The binder covers a long, largely hydrophobic strip of helical surface on a helix-turn-helix transcriptional regulator from Saprospirales. It is a 64-residue minibinder with two helices, both lying along this strip.

Target sequence: MKSFNENFDPVFLSDNIRSLRKLRNWSQEELAQKIGLNRGNIASYEKGTAEPKICNLLKLAQLFGVSIFDLTGKDLRNGEEGAQLAVVGPFSMQDQERLQALVTRFKELEKVVESIYNCHCFNMKHTDDPDKDLQTLNLHFEQLHQVTHALLKSHQNLLDFVQEKCLGQSRPEE

Starting binder sequence: MRFPRRIILRLIEIEEEIDKLLEKLIEILKRAKKLVKNPEFRREYARAIEEVRREIRRRRRRRR

Folding the sequences together gives this model.
Amino acid sequence: MKSFNENFDPVFLSDNIRSLRKLRNWSQEELAQKIGLNRGNIASYEKGTAEPKICNLLKLAQLFGVSIFDLTGKDLRNGEEGAQLAVVGPFSMQDQERLQALVTRFKELEKVVESIYNCHCFNMKHTDDPDKDLQTLNLHFEQLHQVTHALLKSHQNLLDFVQEKCLGQSRPEE
Amino acid sequence: MRFPRRIILRLIEIEEEIDKLLEKLIEILKRAKKLVKNPEFRREYARAIEEVRREIRRRRRRRR
């Protein structure tokens, strides 16, 4: 049932794309042409059988004038049209709040992961005469931590960049 | 400027990769709990497993 079909919650995305297209009185072909795809791509997105790549998702969000967070995570079928969100600049106030929440959650996650790794290192240091299975486990733990740490560090750098460039500015840039 | 919105989408994708690595961390913690003989260390690994599970559940609920 959960066969890796989720980078986003596709239930809202497919319905939102269809609804926003119909609100603009565009055919699937017209929408495809506006973002550089074919009609079949749009049909698949609206059925939920394919997910747009990131660049196409961003093009859809920009074209419809809605935030990418709302496009993917909010039911837009009966709600706000995209036009007002497009006036706010590169991020809506809701987008800024959601980005700040992600930053906060990521910092909490980093603390949890590092605490667990430090606890494991302490336990290994204070385990006398570890057998071969435990020695092998410790090697795998260290390898996983190296990969996890690199990813968390890269993600933190990206979050810091976004927060610095997007949330620290008082005026939109378009 | 369209650049910040693409970055946000990338951030969301990286969050899913982190969830996958956290699942692997749970697997390794379970193996550590099973292999370590000290009862206090076993309890520490059990607490760590539950803490990671809570974080994964919190992160998934927020994306819905």
């Amino acid at each position: 049932m959960k066969s890796f079909n989720e980078n986003f919650d596709p239930v809202f995305l497919s319905d939102n794309i269809r609804s926003l297209r119909k609100l603009r009185n565009w055919s699937q072909e017209e929408l495809a042409q506006k973002i550089g795809l074919n009609r079949g791509n749009i049909a698949s997105y609206e059925k939920g059988t394919a997910e747009p790549k990131i660049c196409n998702l961003l093009k859809l969000a920009q074209l419809f004038g809605v935030s990418i967070f709302d496009l993917t995570g909010k039911d837009l079928r009966n709600g706000e049209e995209g036009a007002q969100l497009a006036v706010v600049g590169p991020f809506s106030m809701q987008d800024q709040e959601r980005l700040q929440a992600l930053v906060t959650r990521f910092k909490e996650l980093e603390k949890v992961v590092e605490s667990i790794y430090n606890c494991h290192c302490f336990n290994m240091k204070h385990t006398d005469d570890p057998d071969k299975d435990l020695q092998t486990l410790n090697l795998h733990f260290e390898q996983l931590h190296q990969v996890t740490h690199a990813l968390l560090k890269s993600h933190q750098n990206l979050l810091d960049f976004v927060q610095e460039k997007c949330l620290g500015q008082s005026r939109p840039e378009e | 400027m369209r650049f910040p919105r693409r970055i946000i989408l990338r951030l969301i994708e990286i969050e899913e990769e982190i969830d996958k690595l956290l699942e692997k961390l749970i697997e390794i913690l379970k193996r550590a709990k099973k292999l370590v003989k000290n009862p206090e260390f076993r309890r520490e690994y059990a607490r760590a497993i539950e803490e990671v599970r809570r974080e994964i559940r919190r992160r998934r609920r927020r994306r819905r």

All structures and binding changes here are computed, not measured. Residues named with numbers above 64 belong to the target, and the rest to the binder. Each design is made from the current lead, the best so far, which is initially the starting binder.

## Design 1: positions 44 and 48

The mutations are E to R at position 44 and A to G at position 48, in the second helix. E44 touches the target's C119 and hydrogen-bonds to N123, while A48 rests against I116. Swapped into the current lead, they impair predicted binding. R44 reaches F122 but loses the hydrogen bond, and G48 only grazes I116. Glycine may also destabilize the helix.

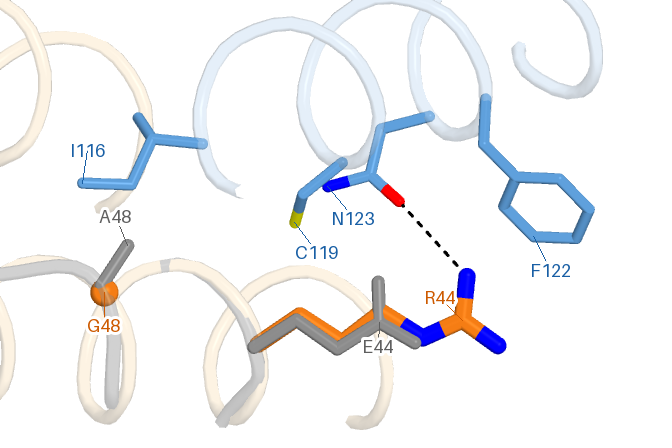
E to R at position 44 and A to G at position 48 near I116, C119, F122 and N123, with old side chains gray, new ones orange and target residues blue. These views use one predicted model apiece and draw its polar contacts as dashes; a bond that most other predictions lack is treated as absent in the text.

## Design 2: positions 21 and 22

This design changes L to F at position 21 and L to V at position 22. In the first helix, L21 meets V147, T148 and L151, and L22 meets L109. Predicted recognition of the target is far poorer than in the current lead. F21 moves toward L144, V22 scarcely reaches L109, and contacts loosen at positions 11, 14 and 18, suggesting that the reshaped face unseats the helix.

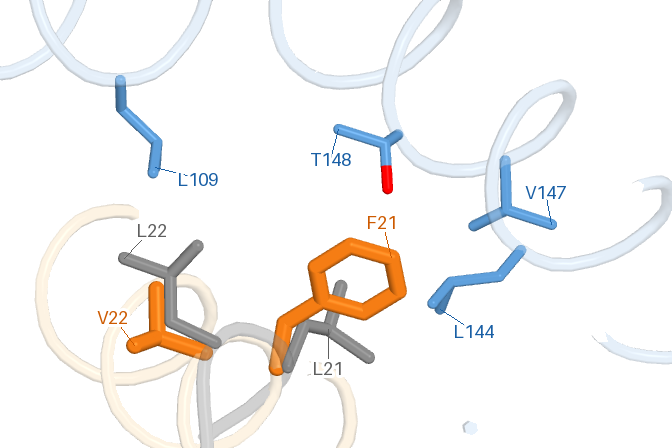
L to F at position 21 and L to V at position 22, beside L109, L144, V147 and T148.

## Design 3: positions 31 and 36

R31 touches L137 and hydrogen-bonds to H140, while V36, in the connecting loop, brushes M124 and L134. When R to V at position 31 and V to I at position 36 are applied, binding is predicted to weaken. Valine keeps L137 but cannot form the hydrogen bond, and I36 makes only glancing contacts, which probably do not compensate.

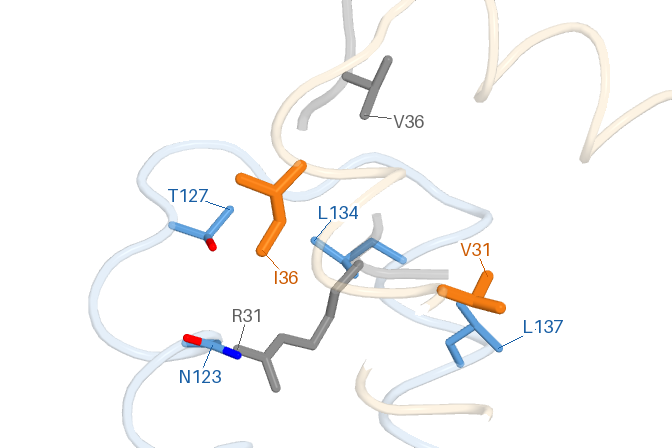
R to V at position 31 and V to I at position 36, near N123, T127, L134 and L137.

## Design 4: positions 11 and 36

L to K at position 11 accompanies V to I at position 36. L11 nestles among H155, L158 and L159, while V36 lies at the interface's edge. In the model, the pair appears to impair binding severely. I36 now meets L134, but K11 retains only L158. A charged side chain probably suits this leucine-rich patch poorly.

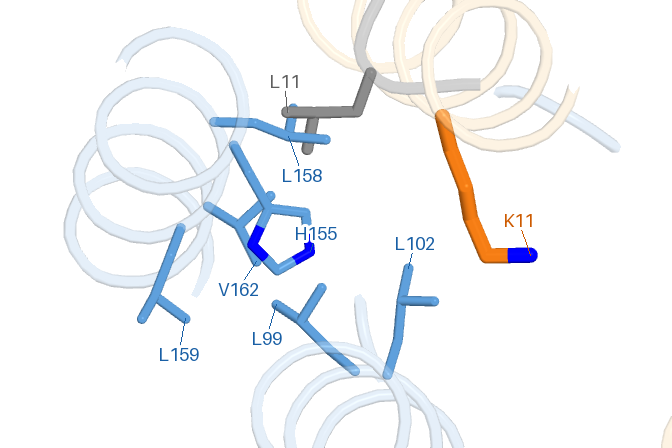
L to K at position 11, near L102, H155, L158 and L159.

## Design 5: positions 31 and 41

The mutations are R to K at position 31, which contacts L137 and H140, and F to V at position 41, whose ring lies against N123 and H126. The prediction is much looser binding than in the current lead. The model cannot place this binder reliably, so contacts offer no explanation.

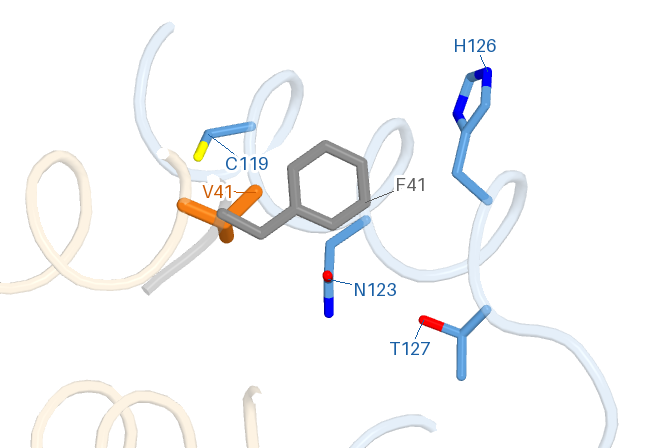
F to V at position 41, near C119, N123, H126 and T127.

## Design 6: positions 14 and 18

Here the changes are I to A at position 14 and I to Y at position 18. I14 touches L151 and H155, and I18 sits among F106, L109, L151 and L152. One would expect this design to bind far more weakly than the current lead. Y18 keeps those neighbors and adds hydrogen bonds to H155 and the target backbone, but A14 loses L151 and the binder shifts. The ring may be too bulky, or alanine too small.

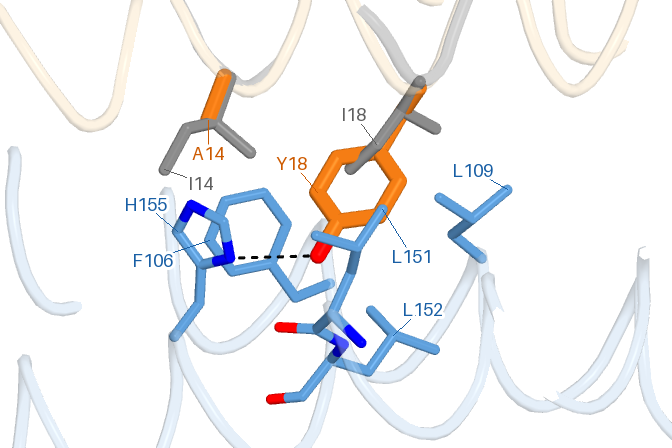
I to Y at position 18 and I to A at position 14, beside F106, L109, L151, L152 and H155.

## Design 7: positions 2 and 41

This design has R to Y at position 2, which makes no lasting contact, and F to Y at position 41, which meets N123 and H126. Introduced into the current lead, they reduce predicted binding. Y2 remains free and Y41 loses H126, so the added hydroxyl may displace the ring.

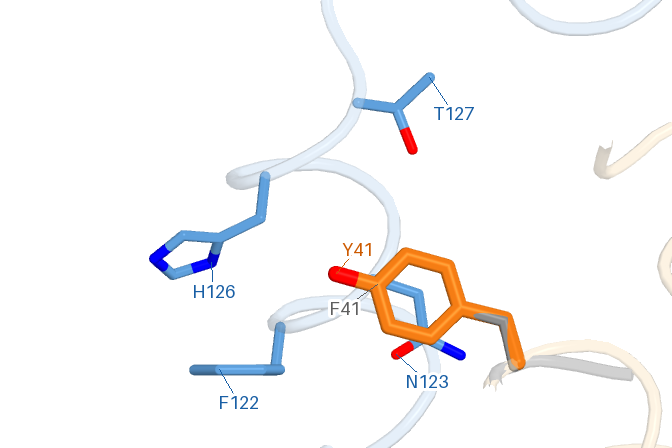
F to Y at position 41, near F122, N123, H126 and T127.

## Design 8: positions 17 and 44

E to F at position 17 comes with E to K at position 44. E17 skims L151, while E44 contacts C119 and N123. Modelled recognition is poorer than in the current lead. F17 settles against L151, but K44 lacks the bond to N123, I18 loses L152 and L21 loses V147. The new ring may disturb neighboring packing.

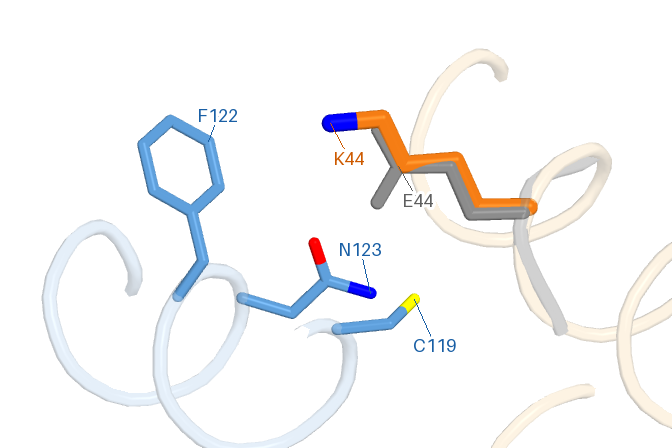
E to K at position 44, near C119, F122 and N123.

## Design 9: positions 15 and 28

E15 hydrogen-bonds to H155, and I28 fits against L137, H140 and F141. With E to D at position 15 and I to F at position 28, computed binding should weaken sharply. The shorter D15 loses steady contact with the target. F28 extends to L144, but its bulk may push the helix out of place.

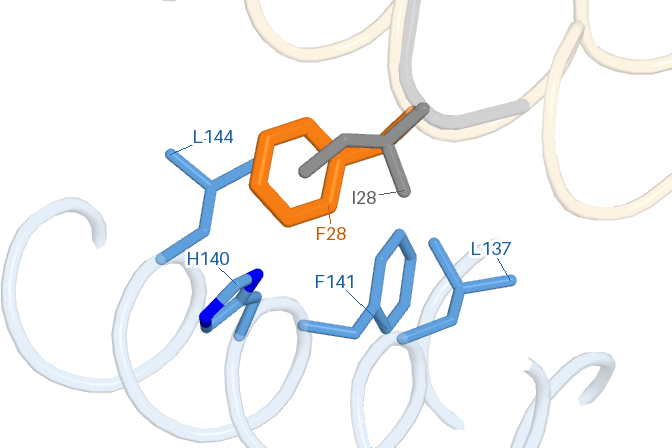
I to F at position 28, beside L137, H140, F141 and L144.

## Design 10: positions 31 and 48

The mutations are R to F at position 31, which contacts L137 and H140, and A to P at position 48, which faces I116. They appear to damage predicted binding severely. No dependable binding geometry emerges. Proline disrupts helical hydrogen bonding and is a plausible cause, though its effect is not isolated.

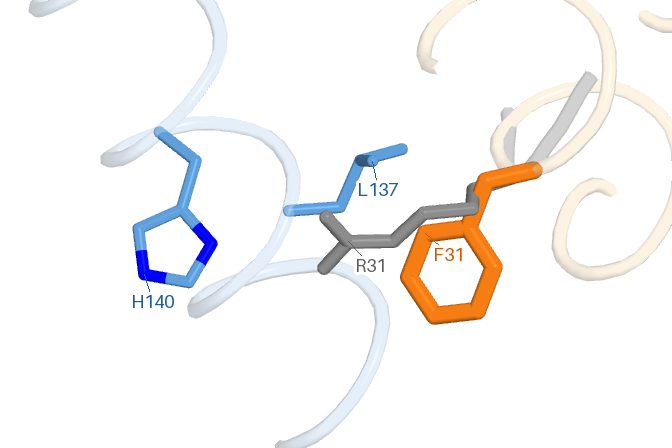
R to F at position 31, laid onto the earlier design's pose beside L137 and H140.

## Design 11: positions 18 and 31

I to T at position 18 joins R to H at position 31. I18 occupies the hydrophobic patch around L109 and L151, and R31 bonds to H140. The model indicates much looser binding than in the current lead. T18 touches only F106, H31 loses the hydrogen bond, and L11 slips from H155 and L159. Threonine may be too short to span the patch.

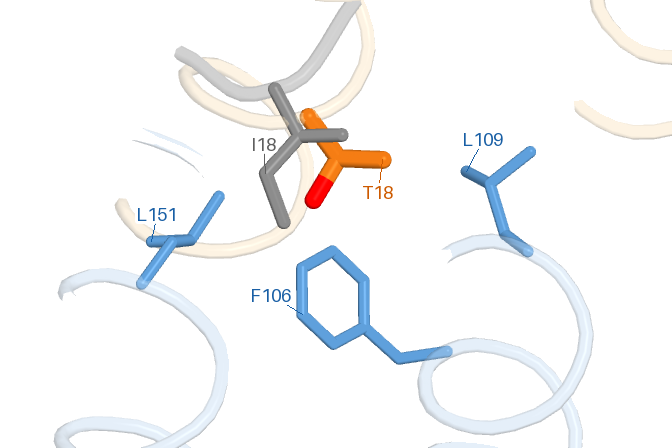
I to T at position 18, near F106, L109 and L151.

## Design 12: positions 11 and 55

This design changes L to R at position 11 and E to A at position 55. L11 contacts H155, L158 and L159, whereas E55 only brushes V112. One would expect far weaker binding than in the current lead. R11 abandons its patch for L102, and A55 grazes L109. As with lysine, positive charge seems ill suited to position 11.

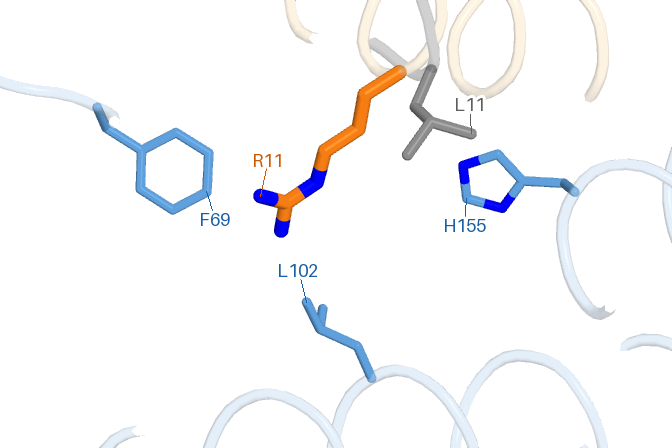
L to R at position 11, with F69, L102 and H155.

## Design 13: positions 6 and 44

The mutations are R to A at position 6, which has no stable partner, and E to I at position 44, which contacts C119 and N123. Placed in the current lead, they greatly impair predicted binding. A6 meets S67, I44 keeps only C119, and I7 leaves L158. These changes do not clearly explain so large a loss.

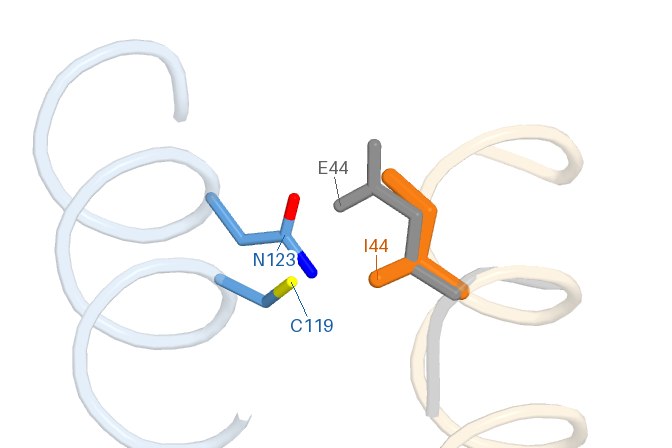
E to I at position 44, beside C119 and N123.

## Design 14: positions 35 and 36

L to M at position 35 accompanies V to A at position 36. L35 ends the first helix against D133, L134 and L137, with V36 lightly touching M124 and L134. Predicted recognition is far poorer than in the current lead. M35 keeps the same partners, while A36 loses contact. Branched side chains may hold this corner better, though the contacts say little about the size of the drop.

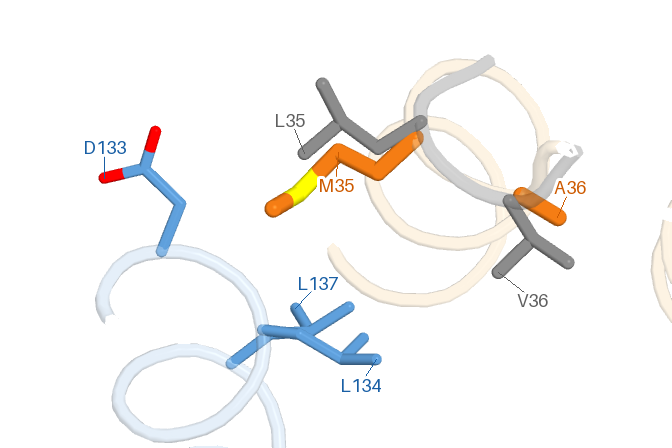
L to M at position 35 and V to A at position 36, near D133, L134 and L137.

## Design 15: positions 21 and 44

L21 lies against V147, T148 and L151, and E44 bonds to N123. When L to A at position 21 and E to K at position 44 are applied, modelled binding should stay about the same. A21 makes only faint contacts and K44 keeps just C119, while V36 gains L134. Neither the leucine nor the N123 bond seems essential. The starting binder remains the current lead.

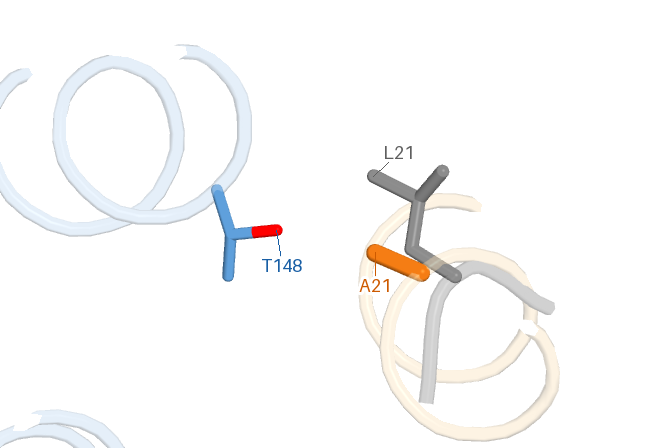
L to A at position 21, beside T148.

## Design 16: positions 14 and 35

The changes are I to Q at position 14, which touches L151 and H155, and L to W at position 35, which touches D133, L134 and L137. They appear to weaken computed binding greatly. Q14 adds hydrogen bonds to S154 and H155, but W35 trades D133 and L137 for T127, and L25 loses F141. The new bonds probably cannot offset the disturbed packing.

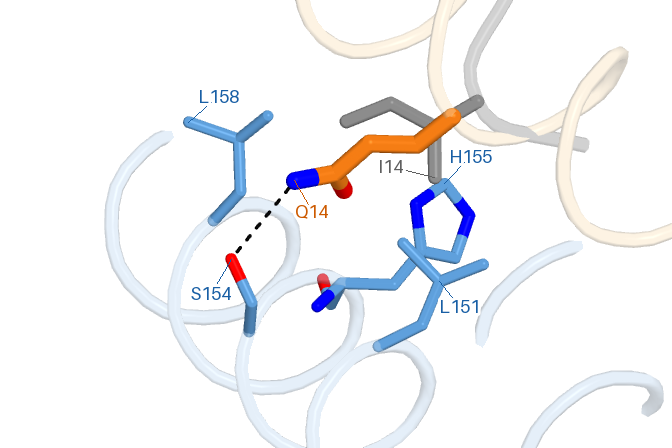
I to Q at position 14, beside L151, S154, H155 and L158.

## Design 17: positions 1 and 28

M to R at position 1 is paired with I to Y at position 28. M1 has no regular contact, while I28 meets L137, H140 and F141. Binding is predicted to be looser than in the current lead. R1 stays free. Like phenylalanine, Y28 reaches L144 as the binder shifts, again suggesting that a ring is too large here.

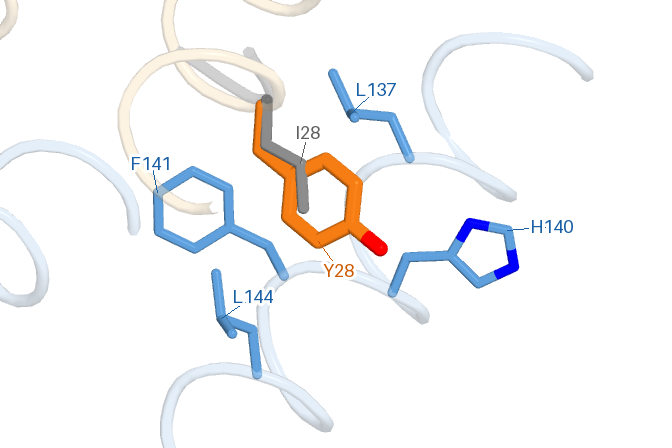
I to Y at position 28, beside L137, H140, F141 and L144.

## Design 18: positions 25 and 62

This design has L to H at position 25 and R to E at position 62. L25 touches F141 and L144, and R62, late in the second helix, lies against the target's R105. One would expect it to bind more tightly than the current lead. H25 gives up F141 but spans I116, L144 and T148, and E62 forms a salt bridge with R105. Turning repulsion into attraction probably helps, though either mutation could contribute. Both are kept in the new lead.

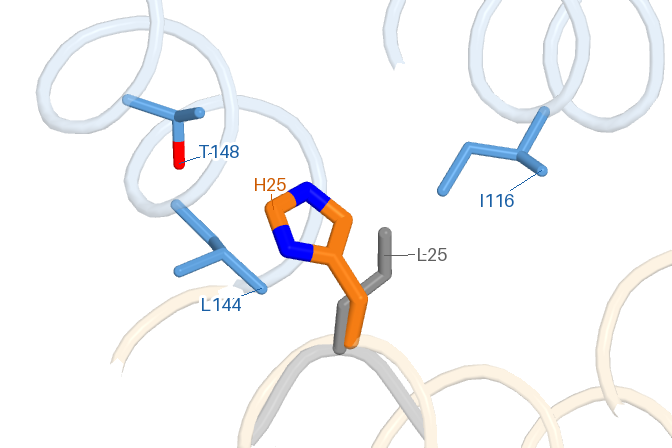
L to H at position 25, beside I116, L144 and T148.

## Design 19: positions 18 and 51

The mutations are I to E at position 18 and E to R at position 51. In the current lead, I18 touches L109, L151, L152 and H155, and E51 touches V112. Swapped in, they boost predicted binding. E18 hydrogen-bonds to H155, which E15 releases, and R51 keeps V112 while bonding to S115. Glutamate may be long enough to lie along L109 and L151 and still reach a polar partner, without tyrosine's bulk. The mutations' separate effects are unknown, and both are kept.

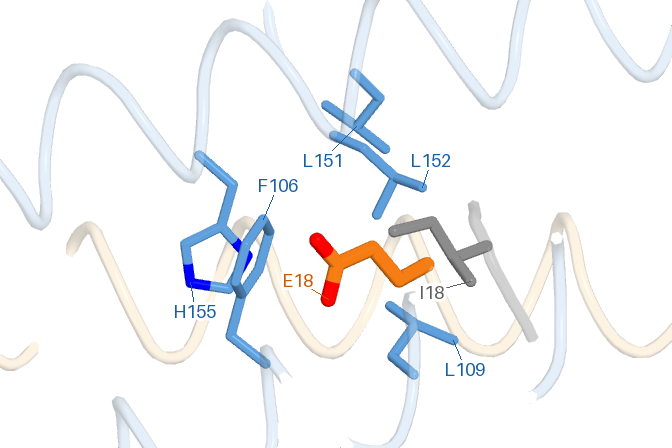
I to E at position 18, among F106, L109, L151, L152 and H155.

## The resulting binder

The best overall is design 19, carrying E18, H25, R51 and E62. It is predicted to bind far better than the starting binder, with a confidently modelled interface.

Final binder sequence: MRFPRRIILRLIEIEEEEDKLLEKHIEILKRAKKLVKNPEFRREYARAIERVRREIRRRRRERR

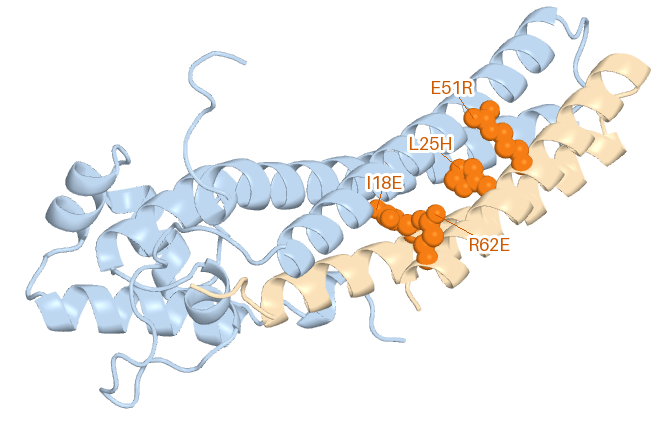
The final complex, with the target pale blue, the binder pale orange and side chains that differ from the start as orange spheres.

## What this target wants

The predictions favor medium-sized aliphatic side chains along the first helix: L11 at L158, I14 at L151 and H155, L22 at L109, I28 at L137 and F141, and L35 with V36 around L134. On the second helix, they favor keeping F41 at N123 and H126, and A48 at I116. Y45, never varied, bonds to H120.

They also favor polar side chains that combine packing with a suitable partner: E18 with H155, R51 with S115, and E62 with R105, which E15 also pairs with in the final model. H25 fits between I116 and T148. Positions 21 and 44 can tolerate some change.

The predictions disfavor designs with positive charge at position 11, rings at positions 18, 21, 28 or 35, glycine or proline at position 48, or a replacement for R31. Because every design carries two mutations, these assignments remain inferences. Added contacts alone do not ensure better predicted binding, especially when the surrounding packing is lost.